Designing a minibinder against an actinomycete glycosyltransferase

A protein surface that mixes charged side chains, exposed backbone and oily groups poses a chemical problem: a binder must cover it while replacing the hydrogen bonds that water supplied. Our target, a glycosyltransferase involved in cell wall biosynthesis in Actinomycetes, offers such a site, built largely from loops. Nothing here was measured; all structures and effects on binding are computed predictions.

Target sequence, possibly a single domain: MISVLLPSRGRPQSLSDSIDSLLDHADRPGCIEILTGADPDDPDTYEINLPWQAIPWTAPERYGYSRLHEYVNQLAAKASGDWLMLWNDDARMLNDGWDTAVHKQPPSVLWPYSNDIPTCNTFPIWPRAWTDHLGHVSLSPHCDSWIQYLGQTLGLHQRVDVHILHDRDDLTGGHNDQTRAESLAGYRTTDYGSAAMETARAADVATLKTLLNIA

Starting binder, 93 residues: MKKLKKLIKKYFKIADKFFKGEESAEKAYEEAEKVSEEAFENPEVKKNKEITKKLKLANILEFIFSLLAANPDDKELKKKGEKKFKEIKKALK

Computed backbone of the complex, before any changes:
């Protein structure tokens, strides 16, 4: 089972289309778990009919993009799949059998192909056991960068035959709405590169080296 | 086609036993996983979109059993799961 972590706000149709793309391209759609998260002041996100595999969760407060990891960490704590995947409501799965491609891989941080910056793993897929052991996905809003760092530093970061369209306004001319504007503002206010966060990422690497028996 | 009908019957037999209370959600999930592995490994499924579409619809039962196994005391979830099973059966008639 793959557990998809999908915080969303103010985009109910885009959310539905994004989820449908995951399920329509899966070989085993009954083995895809989609953990959706919405803000308590966003009643529209769950007014559309979502498939059975989409499990709704409402956050206790609006954390915003400066605390995106608060959504992701709590969604991950509810996951039951062997694999976790970061996902967005503006992302579309492109290739059939993406779930099979994931399940063929050894435990590592998997790197899908997307129209993002070529060196960035925007939609990482990784073992749930790592997150369960650490107690979090990320301690910074840059959850994708955090997971990519773990995989790269451990020597466990590899491509997977998964192809994703990320429909952002700066990549495709896609959605330019209030959610997009809030994302850009929140992104610029994080301390991911601080000494404290470098220490926290290094501590996660050390913990995972012990779990995985890596010298 | 005969193999498709056989695989769909396997999913429905597992669901019938579970919703009648004749086996646990955990066992239903384990059995459904084996049916899904058999279906996925079949090259005829990969080549035929109509067969694939039908098997993917029946495969939702695997998810239903996994969710009910994680929530064994949730009677409302079991009732919703049974309703979905009946809808799947009607769609695959």

The binder's second helix lies against the target's Asp27 and Arg28. Its fourth follows that loop and reaches the target's Trp52, which the fifth also touches. Every swap is made in the binder, and each variant is compared with the reference, the best design so far.

Does the F40H variant bind the target less well than the reference? Result: Yes, it is predicted to bind less well. Phe40, on the binder's second helix, rests against the target's Asp27 and Thr100, and histidine keeps those neighbours. The contacts therefore don't explain the loss, though a smaller, more polar ring may cover this patch less effectively.

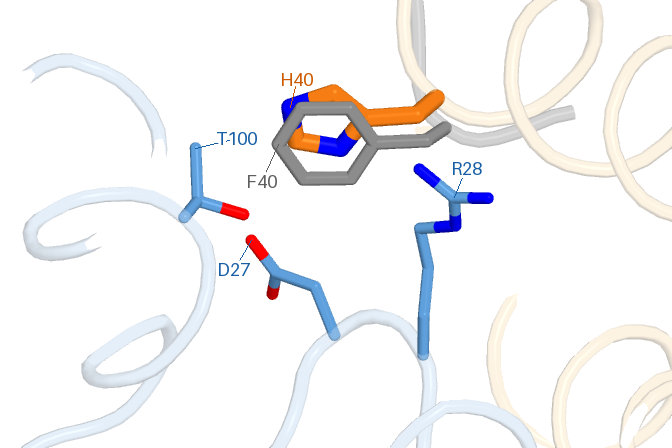
F40H near the target's Asp27, Arg28 and Thr100, with the old side chain gray, the new one orange and target residues blue. Throughout, dashed lines are the polar contacts of just the one model drawn; the text follows the consensus of the predictions, so the two can differ.

Would adopting E62L+I64S improve our hit? Result: No, the model predicts a large setback. In the reference's fourth helix, Glu62 forms a salt bridge with the target's Arg28 and touches Cys31, while Ile64 leans on the target's Trp52. The variant cannot be placed reliably. Leucine removes a charge and serine removes oily surface, so either or both could be responsible.

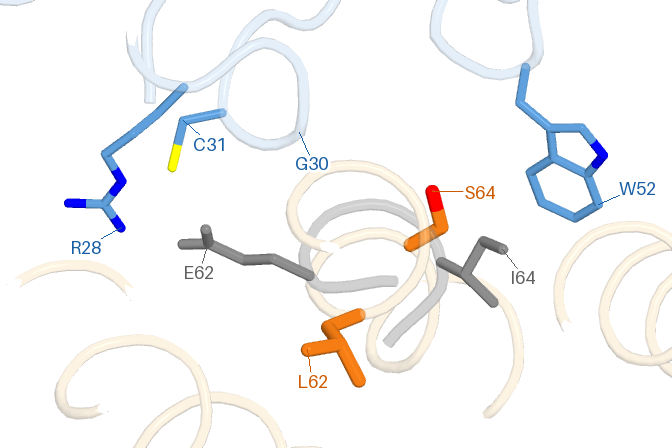
E62L+I64S laid onto the earlier design's pose, near the target's Arg28, Gly30, Cys31 and Trp52.

What happens to affinity when I64L is introduced? Result: Predicted affinity falls. Leucine still meets the target's Trp52, as isoleucine did, but the binder's Leu67 and Leu77 lose touch with that ring. The two side chains differ only in branching, which suggests that shape matters here as well as oiliness.

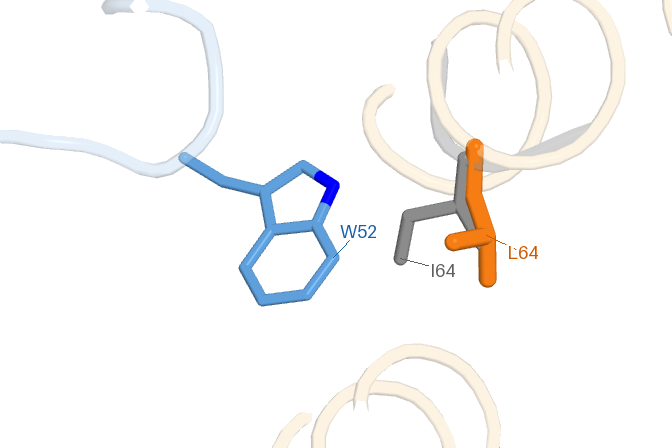
I64L beside the target's Trp52.

Does A70R bring about stronger binding? Result: Yes, stronger binding is predicted. Ala70, on the binder's fourth helix, had no lasting contact with the target. Arginine reaches across to form a salt bridge with the target's Glu33, and both touches and hydrogen-bonds to its Ser80. These gains apparently outweigh a lost contact between the binder's Glu62 and the target's Cys31. A70R joins the reference.

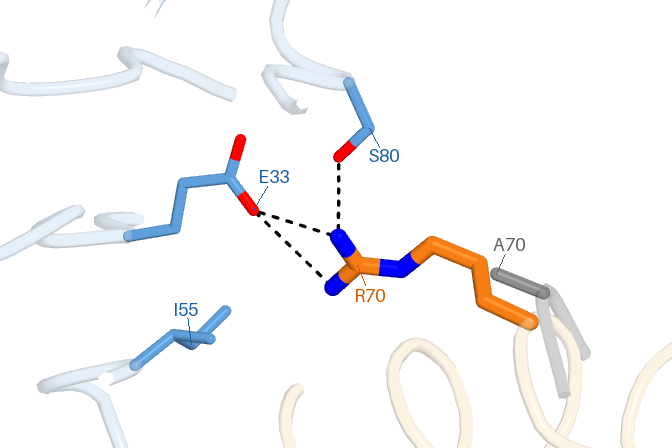
A70R with the target's Glu33, Ile55 and Ser80.

Does the K56A+N59L variant bind less well than the reference? Result: Yes, far less well in the prediction. Both binder positions lie on the fourth helix. Lys56 hydrogen-bonds to the backbone of the target's Ala26 and lies along Asp27 and Pro29, while Asn59 bonds to the backbone of its Gly30. Neither new side chain can make such bonds, and no dependable arrangement emerges. Their separate effects are unknown.

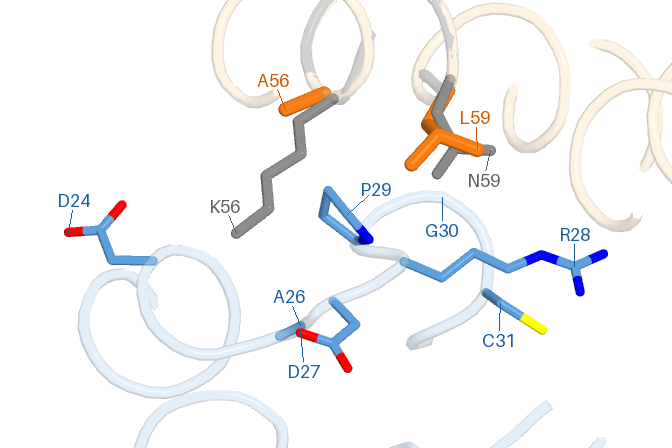
K56A+N59L laid onto the earlier design's pose, near the target's Asp24, Ala26, Asp27, Pro29 and Gly30.

Would switching to F63M improve our hit? Result: No, a large setback is expected. The binder's Phe63, on the fourth helix, nestles among the target's Gly30, Glu33, Trp52, Gln53 and Ile55. Methionine reaches the target's Met1 and has a backbone hydrogen bond to Gly30, but leaves Trp52 and Ile55. Although the binder's Leu67 picks up that isoleucine and Glu62 regains Cys31, a flexible chain seems a poor substitute for the broad ring.

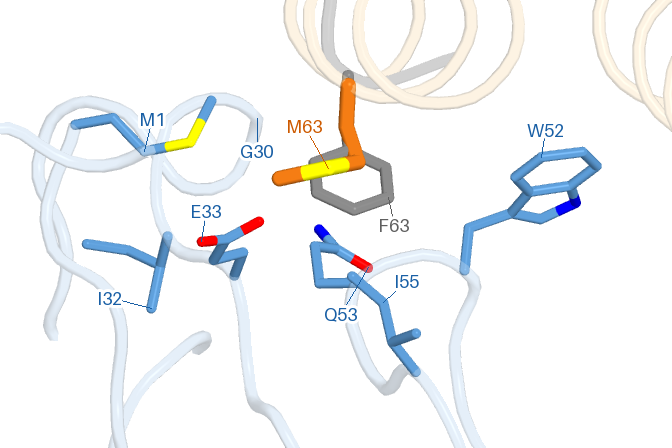
F63M among the target's Met1, Gly30, Glu33, Trp52, Gln53 and Ile55.

What happens to affinity with E33R+F63Q? Result: Computed affinity falls sharply. The binder's Glu33, on the second helix, only grazes the target's Arg28, and arginine would put like charges close together. Glutamine meanwhile replaces the well-surrounded Phe63 ring with a polar amide. The model finds no convincing fit, and we cannot divide the loss between the swaps.

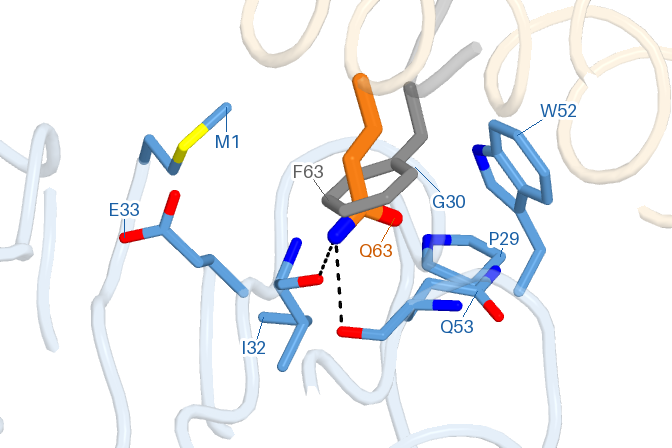
F63Q with the target's Met1, Gly30, Glu33, Trp52 and Gln53.

Does T52K produce stronger binding than the reference? Result: Yes, modelled binding strengthens. The binder's Thr52, on the fourth helix, made no persistent contact. The longer, positive lysine forms a salt bridge with the target's Asp27, and the binder's Lys56 gains a hydrogen bond to the backbone of the target's Asp24. Pairing an acid while securing the loop plausibly explains the gain. T52K is carried forward alongside A70R.

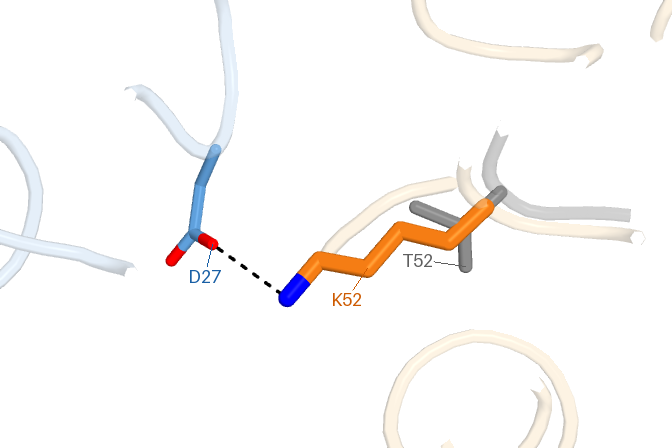
T52K beside the target's Asp27.

Does the R70E variant bind less well? Result: Yes, it is predicted to bind much less well. The binder's Arg70 paired with the target's Glu33 and hydrogen-bonded to Ser80. Glutamate loses both interactions and merely brushes the serine. It also brings a negative charge toward an acid, so repulsion probably adds to the cost.

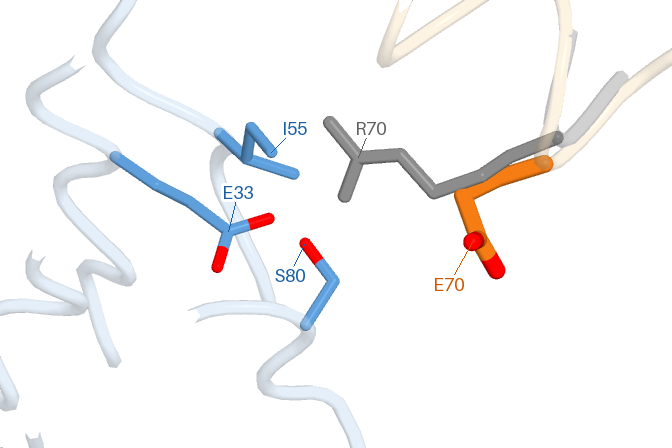
R70E near the target's Glu33, Ile55 and Ser80.

Would taking up E37D+K56I improve our hit? Result: No, it is a large predicted setback. The binder's Glu37, on the second helix, hardly reaches the target's Arg28, and aspartate is a shorter acid. Isoleucine cannot supply the hydrogen bonds from the binder's Lys56 to the backbone of the target's Asp24 and Ala26. That is a plausible cause, but with paired swaps and no trustworthy model of the complex, it remains a guess.

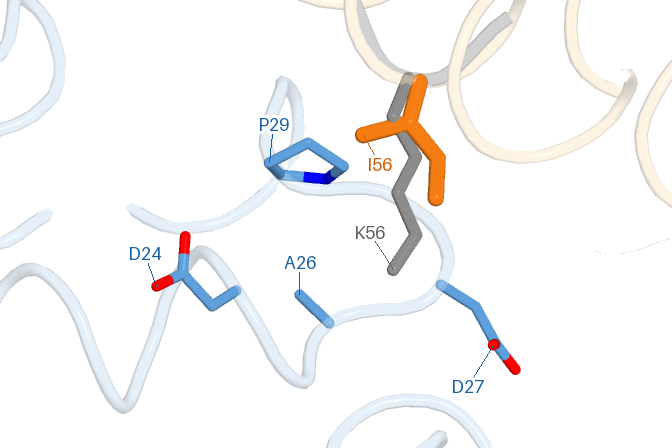
K56I near the target's Asp24, Ala26, Asp27 and Pro29.

What happens to affinity when K56Y is introduced? Result: Predicted affinity drops steeply. The binder's Lys56 tied down the target's backbone at Asp24 and Ala26, whereas with tyrosine the binder's placement becomes uncertain. This swap comes alone, so the position itself matters. Together with the alanine and isoleucine variants, it suggests that the loop favors a slender chain with a positive, hydrogen-donating tip.

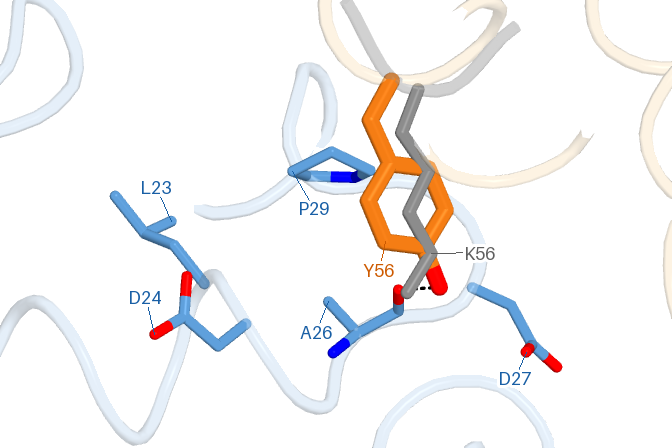
K56Y near the target's Leu23, Asp24, Ala26, Asp27 and Pro29.

Does K84N bring about stronger binding? Result: No, computed binding weakens. Lys84, on the binder's fifth helix, lies against the target's Trp52, and asparagine still touches it. The contacts alone give no explanation. Lysine's longer carbon chain and positive charge may simply suit an aromatic ring better.

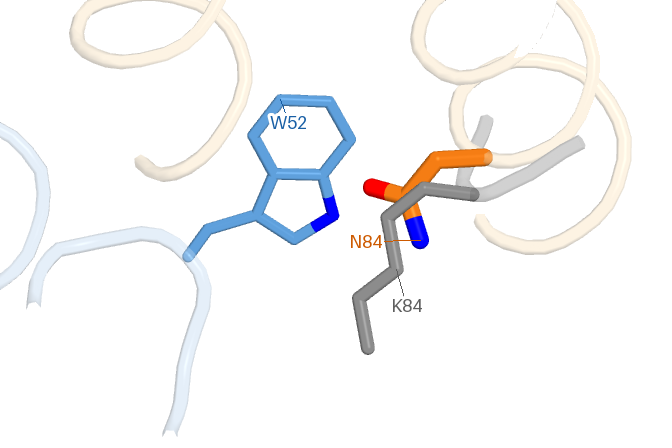
K84N beside the target's Trp52.

Does the G81M variant bind less well than the reference? Result: Yes, far less well by prediction. Gly81, on the binder's fifth helix, just skims the target's Trp52. With methionine there, the model cannot settle on a complex. Glycine may leave room that a bulky side chain takes away, crowding either the tryptophan or the binder's own helices.

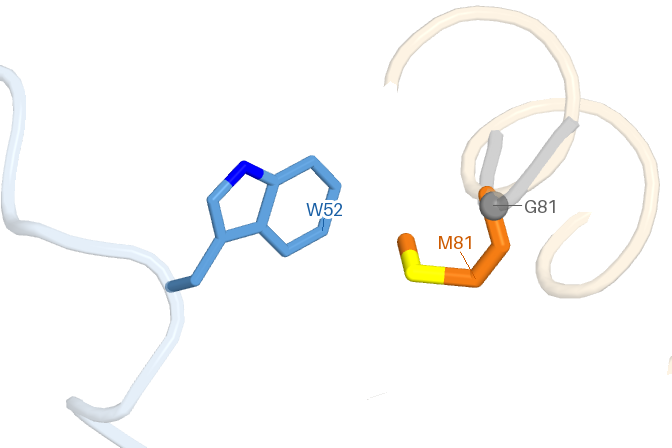
G81M beside the target's Trp52.

Would moving to E33Y improve our hit? Result: No, the prediction is a large setback. Tyrosine lies against the target's Arg28, which the binder's Glu33 only grazed. However, the binder's Asn59 loses contact with that arginine, and Phe63 loses a backbone hydrogen bond to the target's Gly30. The ring may unsettle the neighbouring fit, and it also removes a negative charge near the arginine.

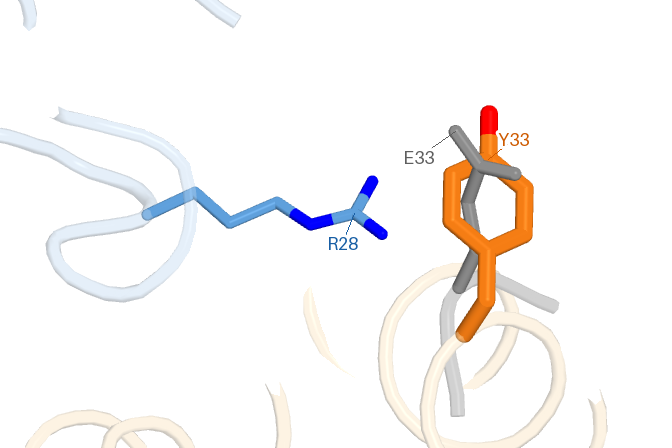
E33Y beside the target's Arg28.

What happens to affinity with E37D+L55I? Result: Predicted affinity rises. Where the binder's Glu37 scarcely met the target's Arg28, Asp37 forms a salt bridge, and the binder's Glu33 gains a backbone hydrogen bond with the same arginine. Binder position 55, on the fourth helix, has no regular target contact as either leucine or isoleucine. The bridge is an appealing explanation, but neither swap is tested alone. Both join the reference.

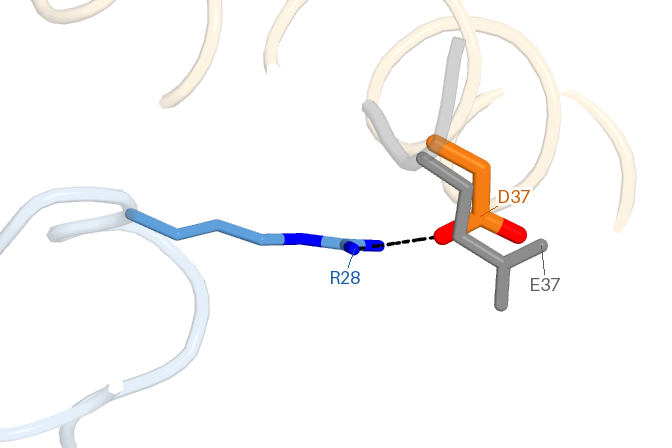
E37D beside the target's Arg28.

Does D37K give stronger binding than the reference? Result: No, binding is expected to weaken. The binder's Asp37 paired with the target's Arg28, while lysine makes only glancing contact. Trading an opposite charge for a like one probably accounts for the loss, and the reference keeps its aspartate.

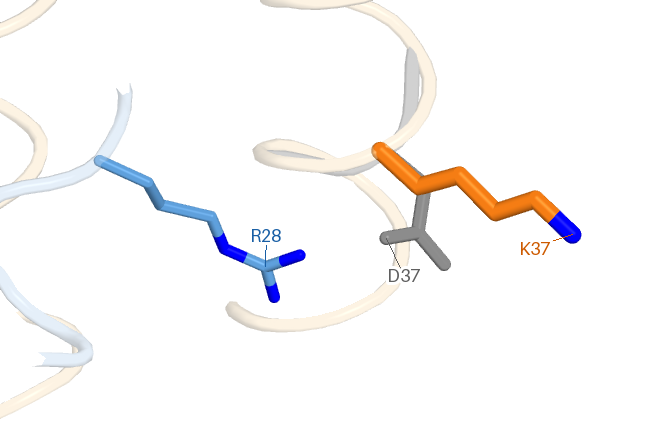
D37K beside the target's Arg28.

The best design overall carries E37D+T52K+L55I+A70R. It is predicted to bind far better than the starting binder, and its interface is modelled with confidence.

Final sequence: MKKLKKLIKKYFKIADKFFKGEESAEKAYEEAEKVSDEAFENPEVKKNKEIKKKIKLANILEFIFSLLARNPDDKELKKKGEKKFKEIKKALK

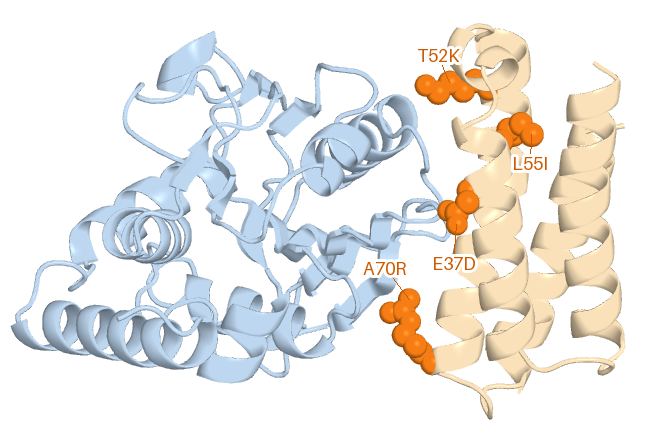
The whole final complex, with the target pale blue, the binder pale orange and side chains that differ from the start as orange spheres.

What, then, does this target want? The predictions favor charges matched to their local partners: lysine at binder position 52 for the target's Asp27, arginine at 70 for its Glu33 and Ser80, and acids around its Arg28, at binder positions 33, 37 and 62. They favor the binder's Lys56 for hydrogen bonding to the loop backbone. Asn59 also bonds to that backbone, though it and Glu62 were changed only in paired swaps.

For the close-fitting surfaces, the predictions favor phenylalanine at binder positions 40 and 63. Around the target's Trp52 they prefer the binder's Ile64 and Lys84, accompanied by the untested Leu67, Leu77 and Lys80, with glycine at 81. They argue against reversing the charge at binder positions 37 or 70, replacing Lys56 or Phe63, and adding bulk at 33 or 81. Beside that tryptophan, even a change in branching carries a predicted cost.